A phenylalanine sits beside a proline on a surface loop of carbonic anhydrase from a Chloroflexota bacterium, offering a hydrophobic patch among charged and polar neighbors. This enzyme is the target, and the binder is a helical miniprotein of 76 residues.

Target sequence: MTTSAEMGTGQSPIDISDWAASDAHAPMFDYASNANRVERAQGFVMFHFDRGSQLLLGDASYGLLQFHWHTPAEHTIEGDEFAAEVHFVHVNEDDQLLVVGTVYRLGEADEGLEQIIAATPPAGEEGDVVPRLSAAYHVPDSDDFFHYVGSLTAAPFSEPVQWYVARTIRTISQRQVEQLEMLAGGANARPLQDLNQRTILCVGCAI

Starting binder sequence: MDKYQELLKYYMNEPGISEEMRPLFKQAYKQVDKLKSGSKEEKAKYRKQIKEALDNLDPMDVQQKKLLKILYDIFS

Every structure and every change in binding described here is predicted, not measured.

The loop pair is P156 and F157 of the target. At the start, binder residues L24, L67 and L68 gather around P156, and Q49 lies against F157. From the binder's second helix, R22 and K26 form salt bridges with target D95, and E19 pairs with target R51. Binder L35, Y46 and F75 meet M7, near the target's N-terminus. Each mutant is built on the best design so far, called the template, and compared with it.

P23R+K34Y+E42W is a poorer predicted binder than the starting design. In the template, binder P23 rests against target V91, D95 and L97, while K34 touches target A5 and E42 grazes target M7. A long, charged arginine may fit badly in the compact space around P23, and the other mutations add bulky rings. The mutant cannot be placed reliably on the target, however, so crowding is only an inference.

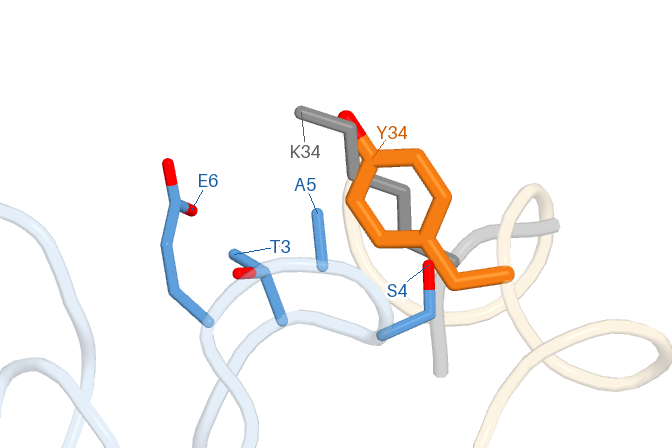
K34Y overlaid on the template's pose near target T3, S4, A5 and E6, with the old side chain in gray, the new one in orange and target residues in blue. Throughout, dashed lines are the polar contacts of just the one model drawn; the discussion ignores those that don't recur across predictions.

With R22K+Q49W, predicted binding is weaker. Binder R22 has a salt bridge to target D95, and lysine keeps the charge but lacks arginine's broad, flat hydrogen-bonding group. On the third helix, tryptophan might seem a natural partner for target F157, but it needs much more room than Q49. No dependable model of the complex emerges to show which mutation matters.

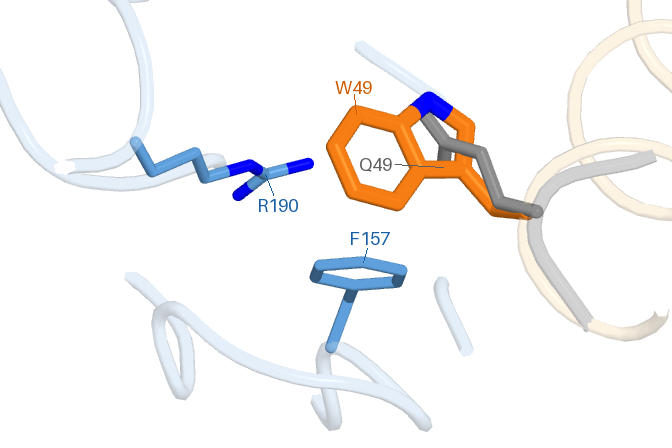
Q49W overlaid on the template's pose, beside target F157 and R190.

K30R+Q49E gives a better predicted binder. Glutamate is about the size of glutamine, so binder E49 still lies against target F157, and its negative charge adds a salt bridge to target R190. Neither lysine nor arginine at binder position 30 holds a steady contact here, which makes the new bridge the likelier explanation. Elsewhere, binder K34 now reaches target M7, and binder K45 comes near the similarly charged R190. This mutant becomes the template.

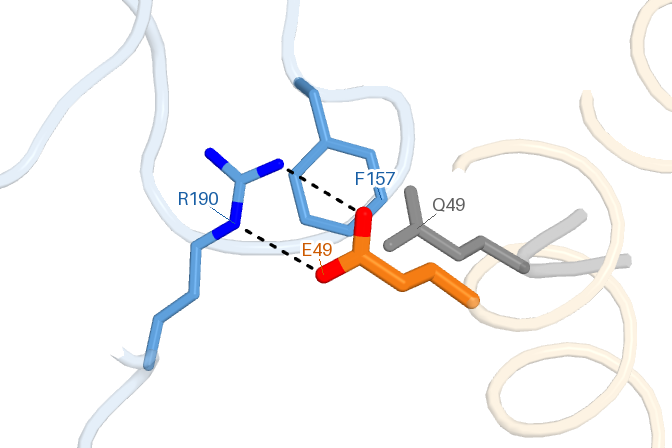
Q49E with target F157 and R190.

Predicted binding is far weaker for K26Y+K34I+E42D. Tyrosine removes the charge with which binder K26 pairs with target D95. Isoleucine puts a short, branched side chain where K34 stretches along target A5 and M7, and aspartate shortens E42, which only brushes M7. The mutant's position on the target is uncertain, so the loss cannot be assigned to any one mutation.

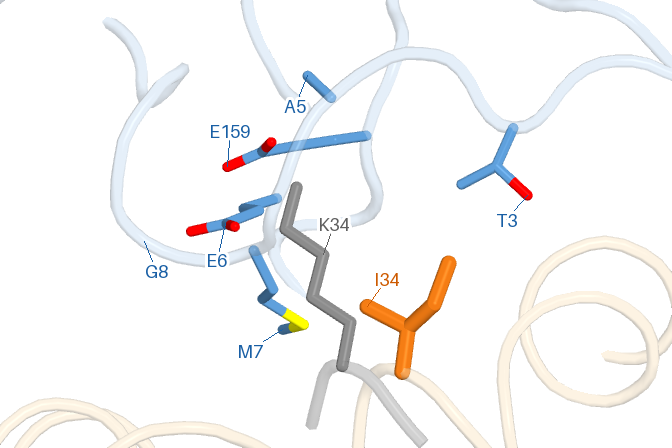
K34I among target T3, A5, E6, M7, G8 and E159.

K26L+L71F is a much poorer predicted binder. Leucine cannot keep the salt bridge from binder K26 to target D95. On the fourth helix, L71 sits against target P156, and a larger, more rigid phenylalanine could upset the leucines clustered there. Either explanation is plausible, but there is no trustworthy bound structure to check them against.

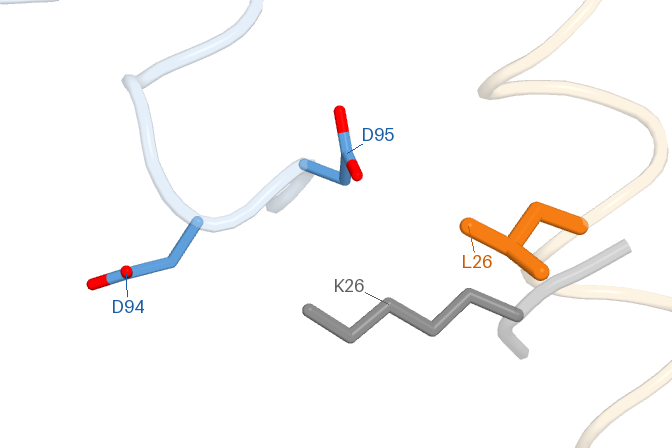
K26L next to target D94 and D95.

Q27E+Q64M makes predicted binding much weaker. Binder Q27 hydrogen-bonds to the backbone of target P160, whereas Q64 only skims target Q42 and A155. A proline backbone offers a carbonyl oxygen but no NH, so its partner must donate a hydrogen bond, which glutamine can do and charged glutamate cannot. That suggests a cause, although the new contacts are unresolved and Q64M may contribute.

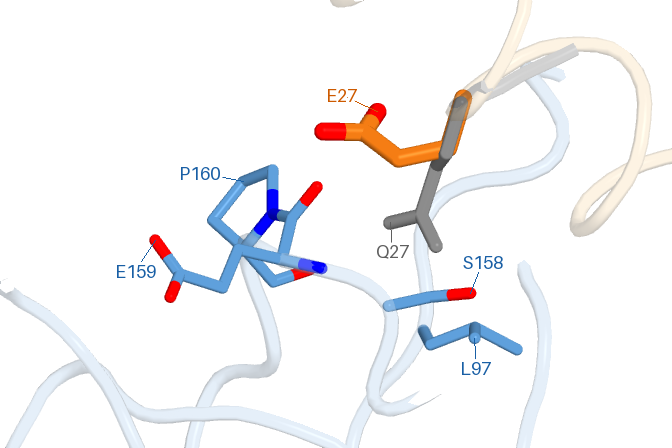
Q27E overlaid on the template's pose, near target L97, S158, E159 and P160.

For E20R+K26Y+Y46F, predicted binding is essentially unchanged. Binder E20 hydrogen-bonds to target H48 and touches L65, but lies near the negative E39. Arginine exchanges these contacts for a salt bridge with E39 and packing against target M46. Binder Y26 still touches target D95 without the salt bridge, while F46 keeps target M7, G8 and Q11 and adds F157. Gains and losses may cancel, and in this combination the charge at position 26 is dispensable. The template stays as it is.

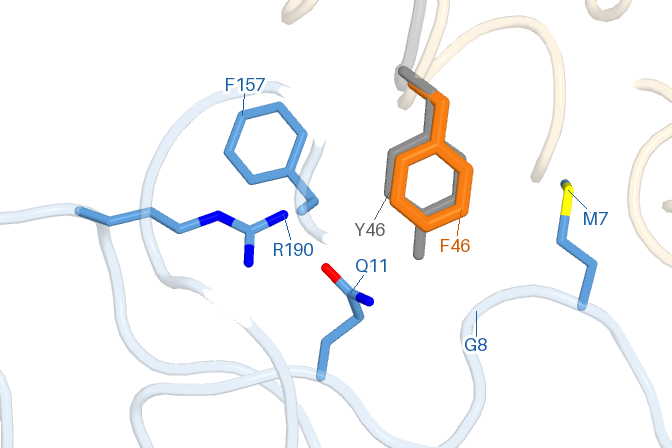
Y46F with target M7, G8, Q11, F157 and R190.

L35Y+S37R+L57S is about level with the template as a predicted binder. Tyrosine at binder position 35 meets target M7 as leucine does. R37 gains only a glancing touch on target A5 and E6, and S57 gives up an equally faint one on target Q42. Binder K45 is no longer close to target R190, with no evident net benefit. These mutations are not carried forward.

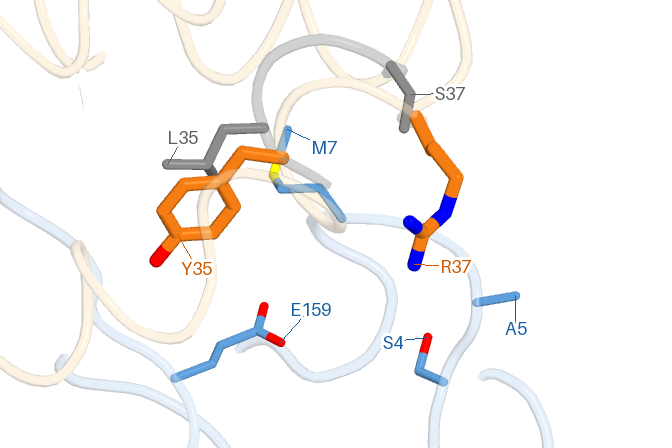
L35Y+S37R near target S4, A5, M7 and E159.

E19D+E49L+L67I yields a far poorer predicted binder. Each mutation alters an established contact. Aspartate shortens the reach of binder E19 toward target R51, leucine removes the charge that E49 presents to target R190, and isoleucine moves the branch point of a side chain lying on target P156. With no reliable placement of the mutant, their separate costs are unknown.

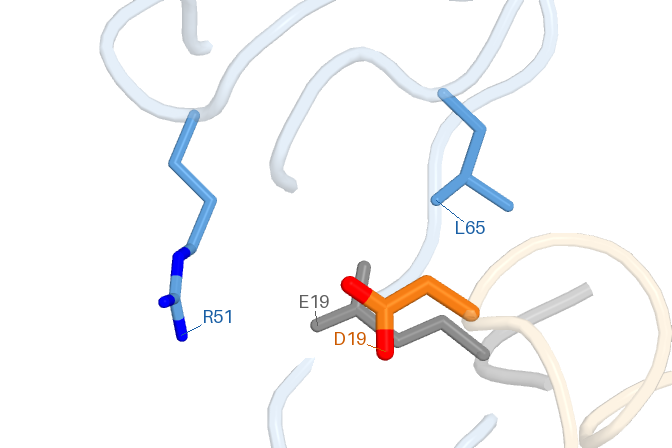
E19D with target R51 and L65.

With P23W+Y46H, predicted binding is far weaker. Tryptophan puts the largest side chain where binder P23 fits against target V91, D95 and L97, so a clash is a reasonable guess. Histidine brings a smaller, more polar ring to the place where binder Y46 covers target M7, G8 and Q11. The modelled complex is too uncertain to confirm either effect.

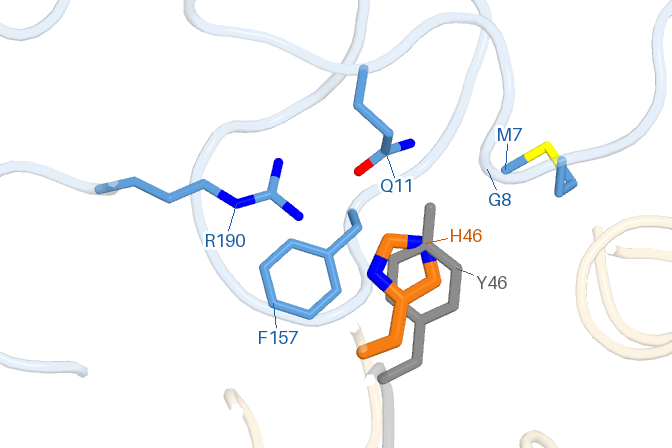
Y46H with target M7, G8, Q11, F157 and R190.

The mutant P23D+K34L+F75Y is a much poorer predicted binder. In the template's arrangement, aspartate at binder position 23 would bring a negative charge up to target D95 and its hydrophobic neighbors. The other mutations both alter side chains that touch target M7. Repulsion and disturbed packing are both possible, but no clear binding mode is found.

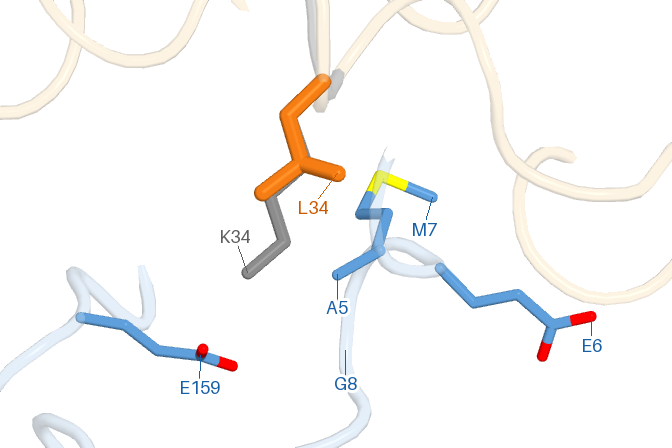
K34L overlaid on the template's pose, near target A5, E6, M7, G8 and E159.

Predicted binding is stronger with P23A+Q31N. Binder A23 keeps contact with target D95 and L97 while letting go of V91, and N31 preserves the hydrogen bond that Q31 makes to the backbone of target E159. Binder R30 now hydrogen-bonds to the backbone of target D94, and binder E20 no longer sits close to target E39.

Alanine is compact, unlike arginine or tryptophan, and uncharged, unlike aspartate. It also generally suits a helix better than proline, so it may let the second helix settle more comfortably, although its effect is not separated from that of Q31N. Both mutations join the template.

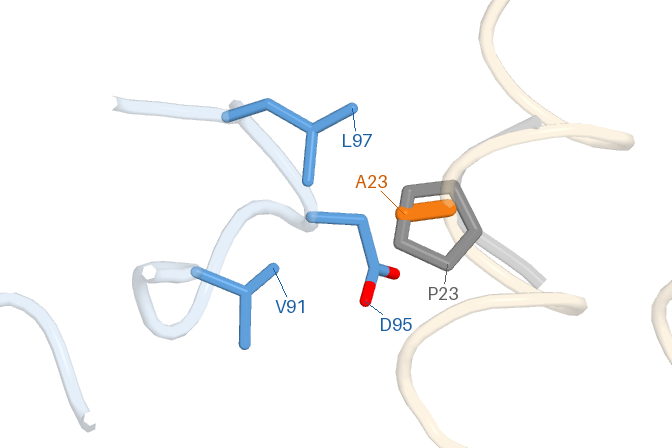
P23A with target V91, D95 and L97.

Q27N+G38M+Y46L is a far better predicted binder. The shorter amide of binder N27 hydrogen-bonds to the target backbone at E159 instead of P160, while binder N31 loses its own bond to E159. In a binder loop, G38 hardly reaches target E6, but methionine supplies a flexible, nonpolar side chain that lies on target M7 and G8. Binder Y46 gives up its hydrogen bond to G8 and its packing on G8 and Q11, and the leucine replacing it meets target F157. Binder E42 also comes to rest on G8.

One reading is a division of labor, with M38 covering the target's N-terminal segment and L46 giving the aromatic ring a hydrophobic partner. The gain belongs to the three mutations together, and all pass into the template.

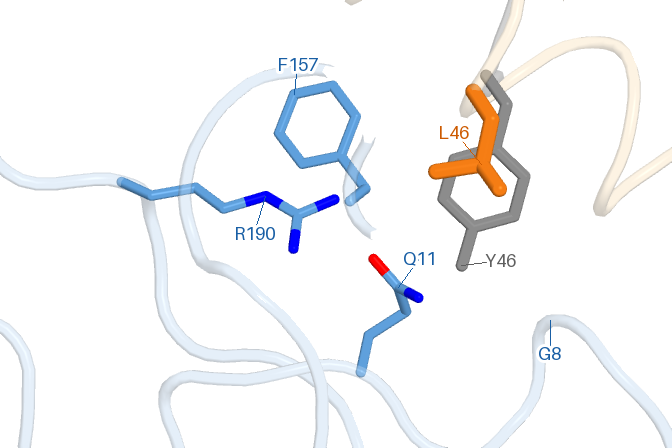
Y46L with target G8, Q11, F157 and R190.

D61K+K65Y leaves predicted binding much weaker. Binder D61, in a loop, lies near the negative target E39, and lysine turns that pairing into a salt bridge. Binder position 65 has no lasting target contact before or after. In addition, binder E19 gains contact with target V91, and binder E42 is no longer near the like charge of target E6. These changes look favorable, so the contacts do not explain the result.

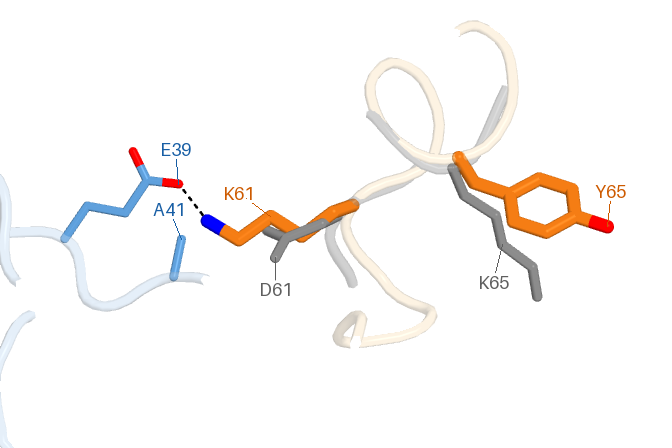
D61K+K65Y with target E39 and A41.

K26H+N31L is a far poorer predicted binder. Histidine is shorter than lysine and mostly neutral, so it is unlikely to maintain the salt bridge to target D95. Binder N31 now touches target M7, which might seem to suit leucine, but the swap also adds bulk and removes a polar group. The mutant has no well-defined bound arrangement, leaving the cause open.

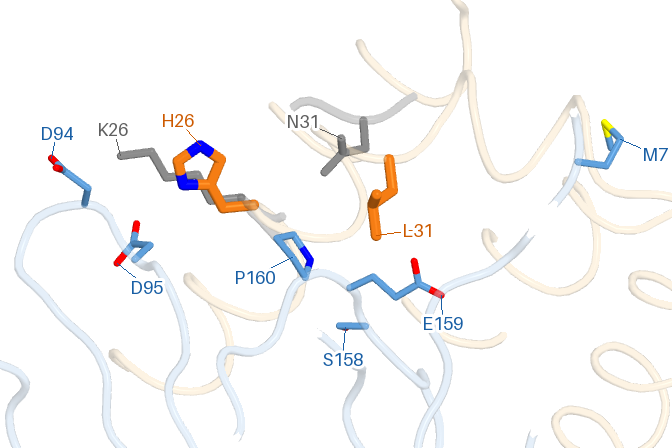
K26H+N31L among target M7, D94, D95, S158, E159 and P160.

The best design overall carries P23A+Q27N+K30R+Q31N+G38M+Y46L+Q49E. It is a far better predicted binder than the start, and its interface is modelled with confidence.

Final binder sequence: MDKYQELLKYYMNEPGISEEMRALFKNAYRNVDKLKSMSKEEKAKLRKEIKEALDNLDPMDVQQKKLLKILYDIFS

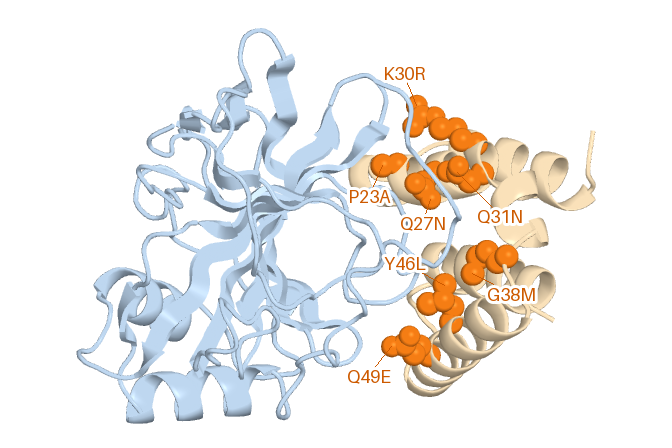
The whole final complex, with the target in pale blue, the binder in pale orange and the side chains that differ from the start as orange spheres.

Against this target, the predictions favor aliphatic side chains around the proline and phenylalanine loop. Binder L24, L67, L68 and L71 surround target P156, while L46 and I50 meet F157. Glutamate at binder position 49 serves a double purpose, touching F157 and pairing with target R190. The target's M7 is covered by binder N31, K34, L35 and M38, with the methionine also reaching G8.

Along the second helix, the favored pattern is a small, uncharged residue at position 23, with R22 and K26 supplying positive charge to target D95 and E19 supplying negative charge to target R51. Side chains able to donate hydrogen bonds, N27 and R30, engage the target backbone at E159 and D94.

The predictions disfavor combinations that put bulk or charge at binder position 23, an acid at 27 or a hydrophobic residue at 34 or 49, as well as those that reshape the leucines around target P156. Because the mutations come in groups, these are cautions rather than rules for single residues. Even a new salt bridge, as at position 61, can accompany much weaker predicted binding, so each mutant has to be judged as a whole.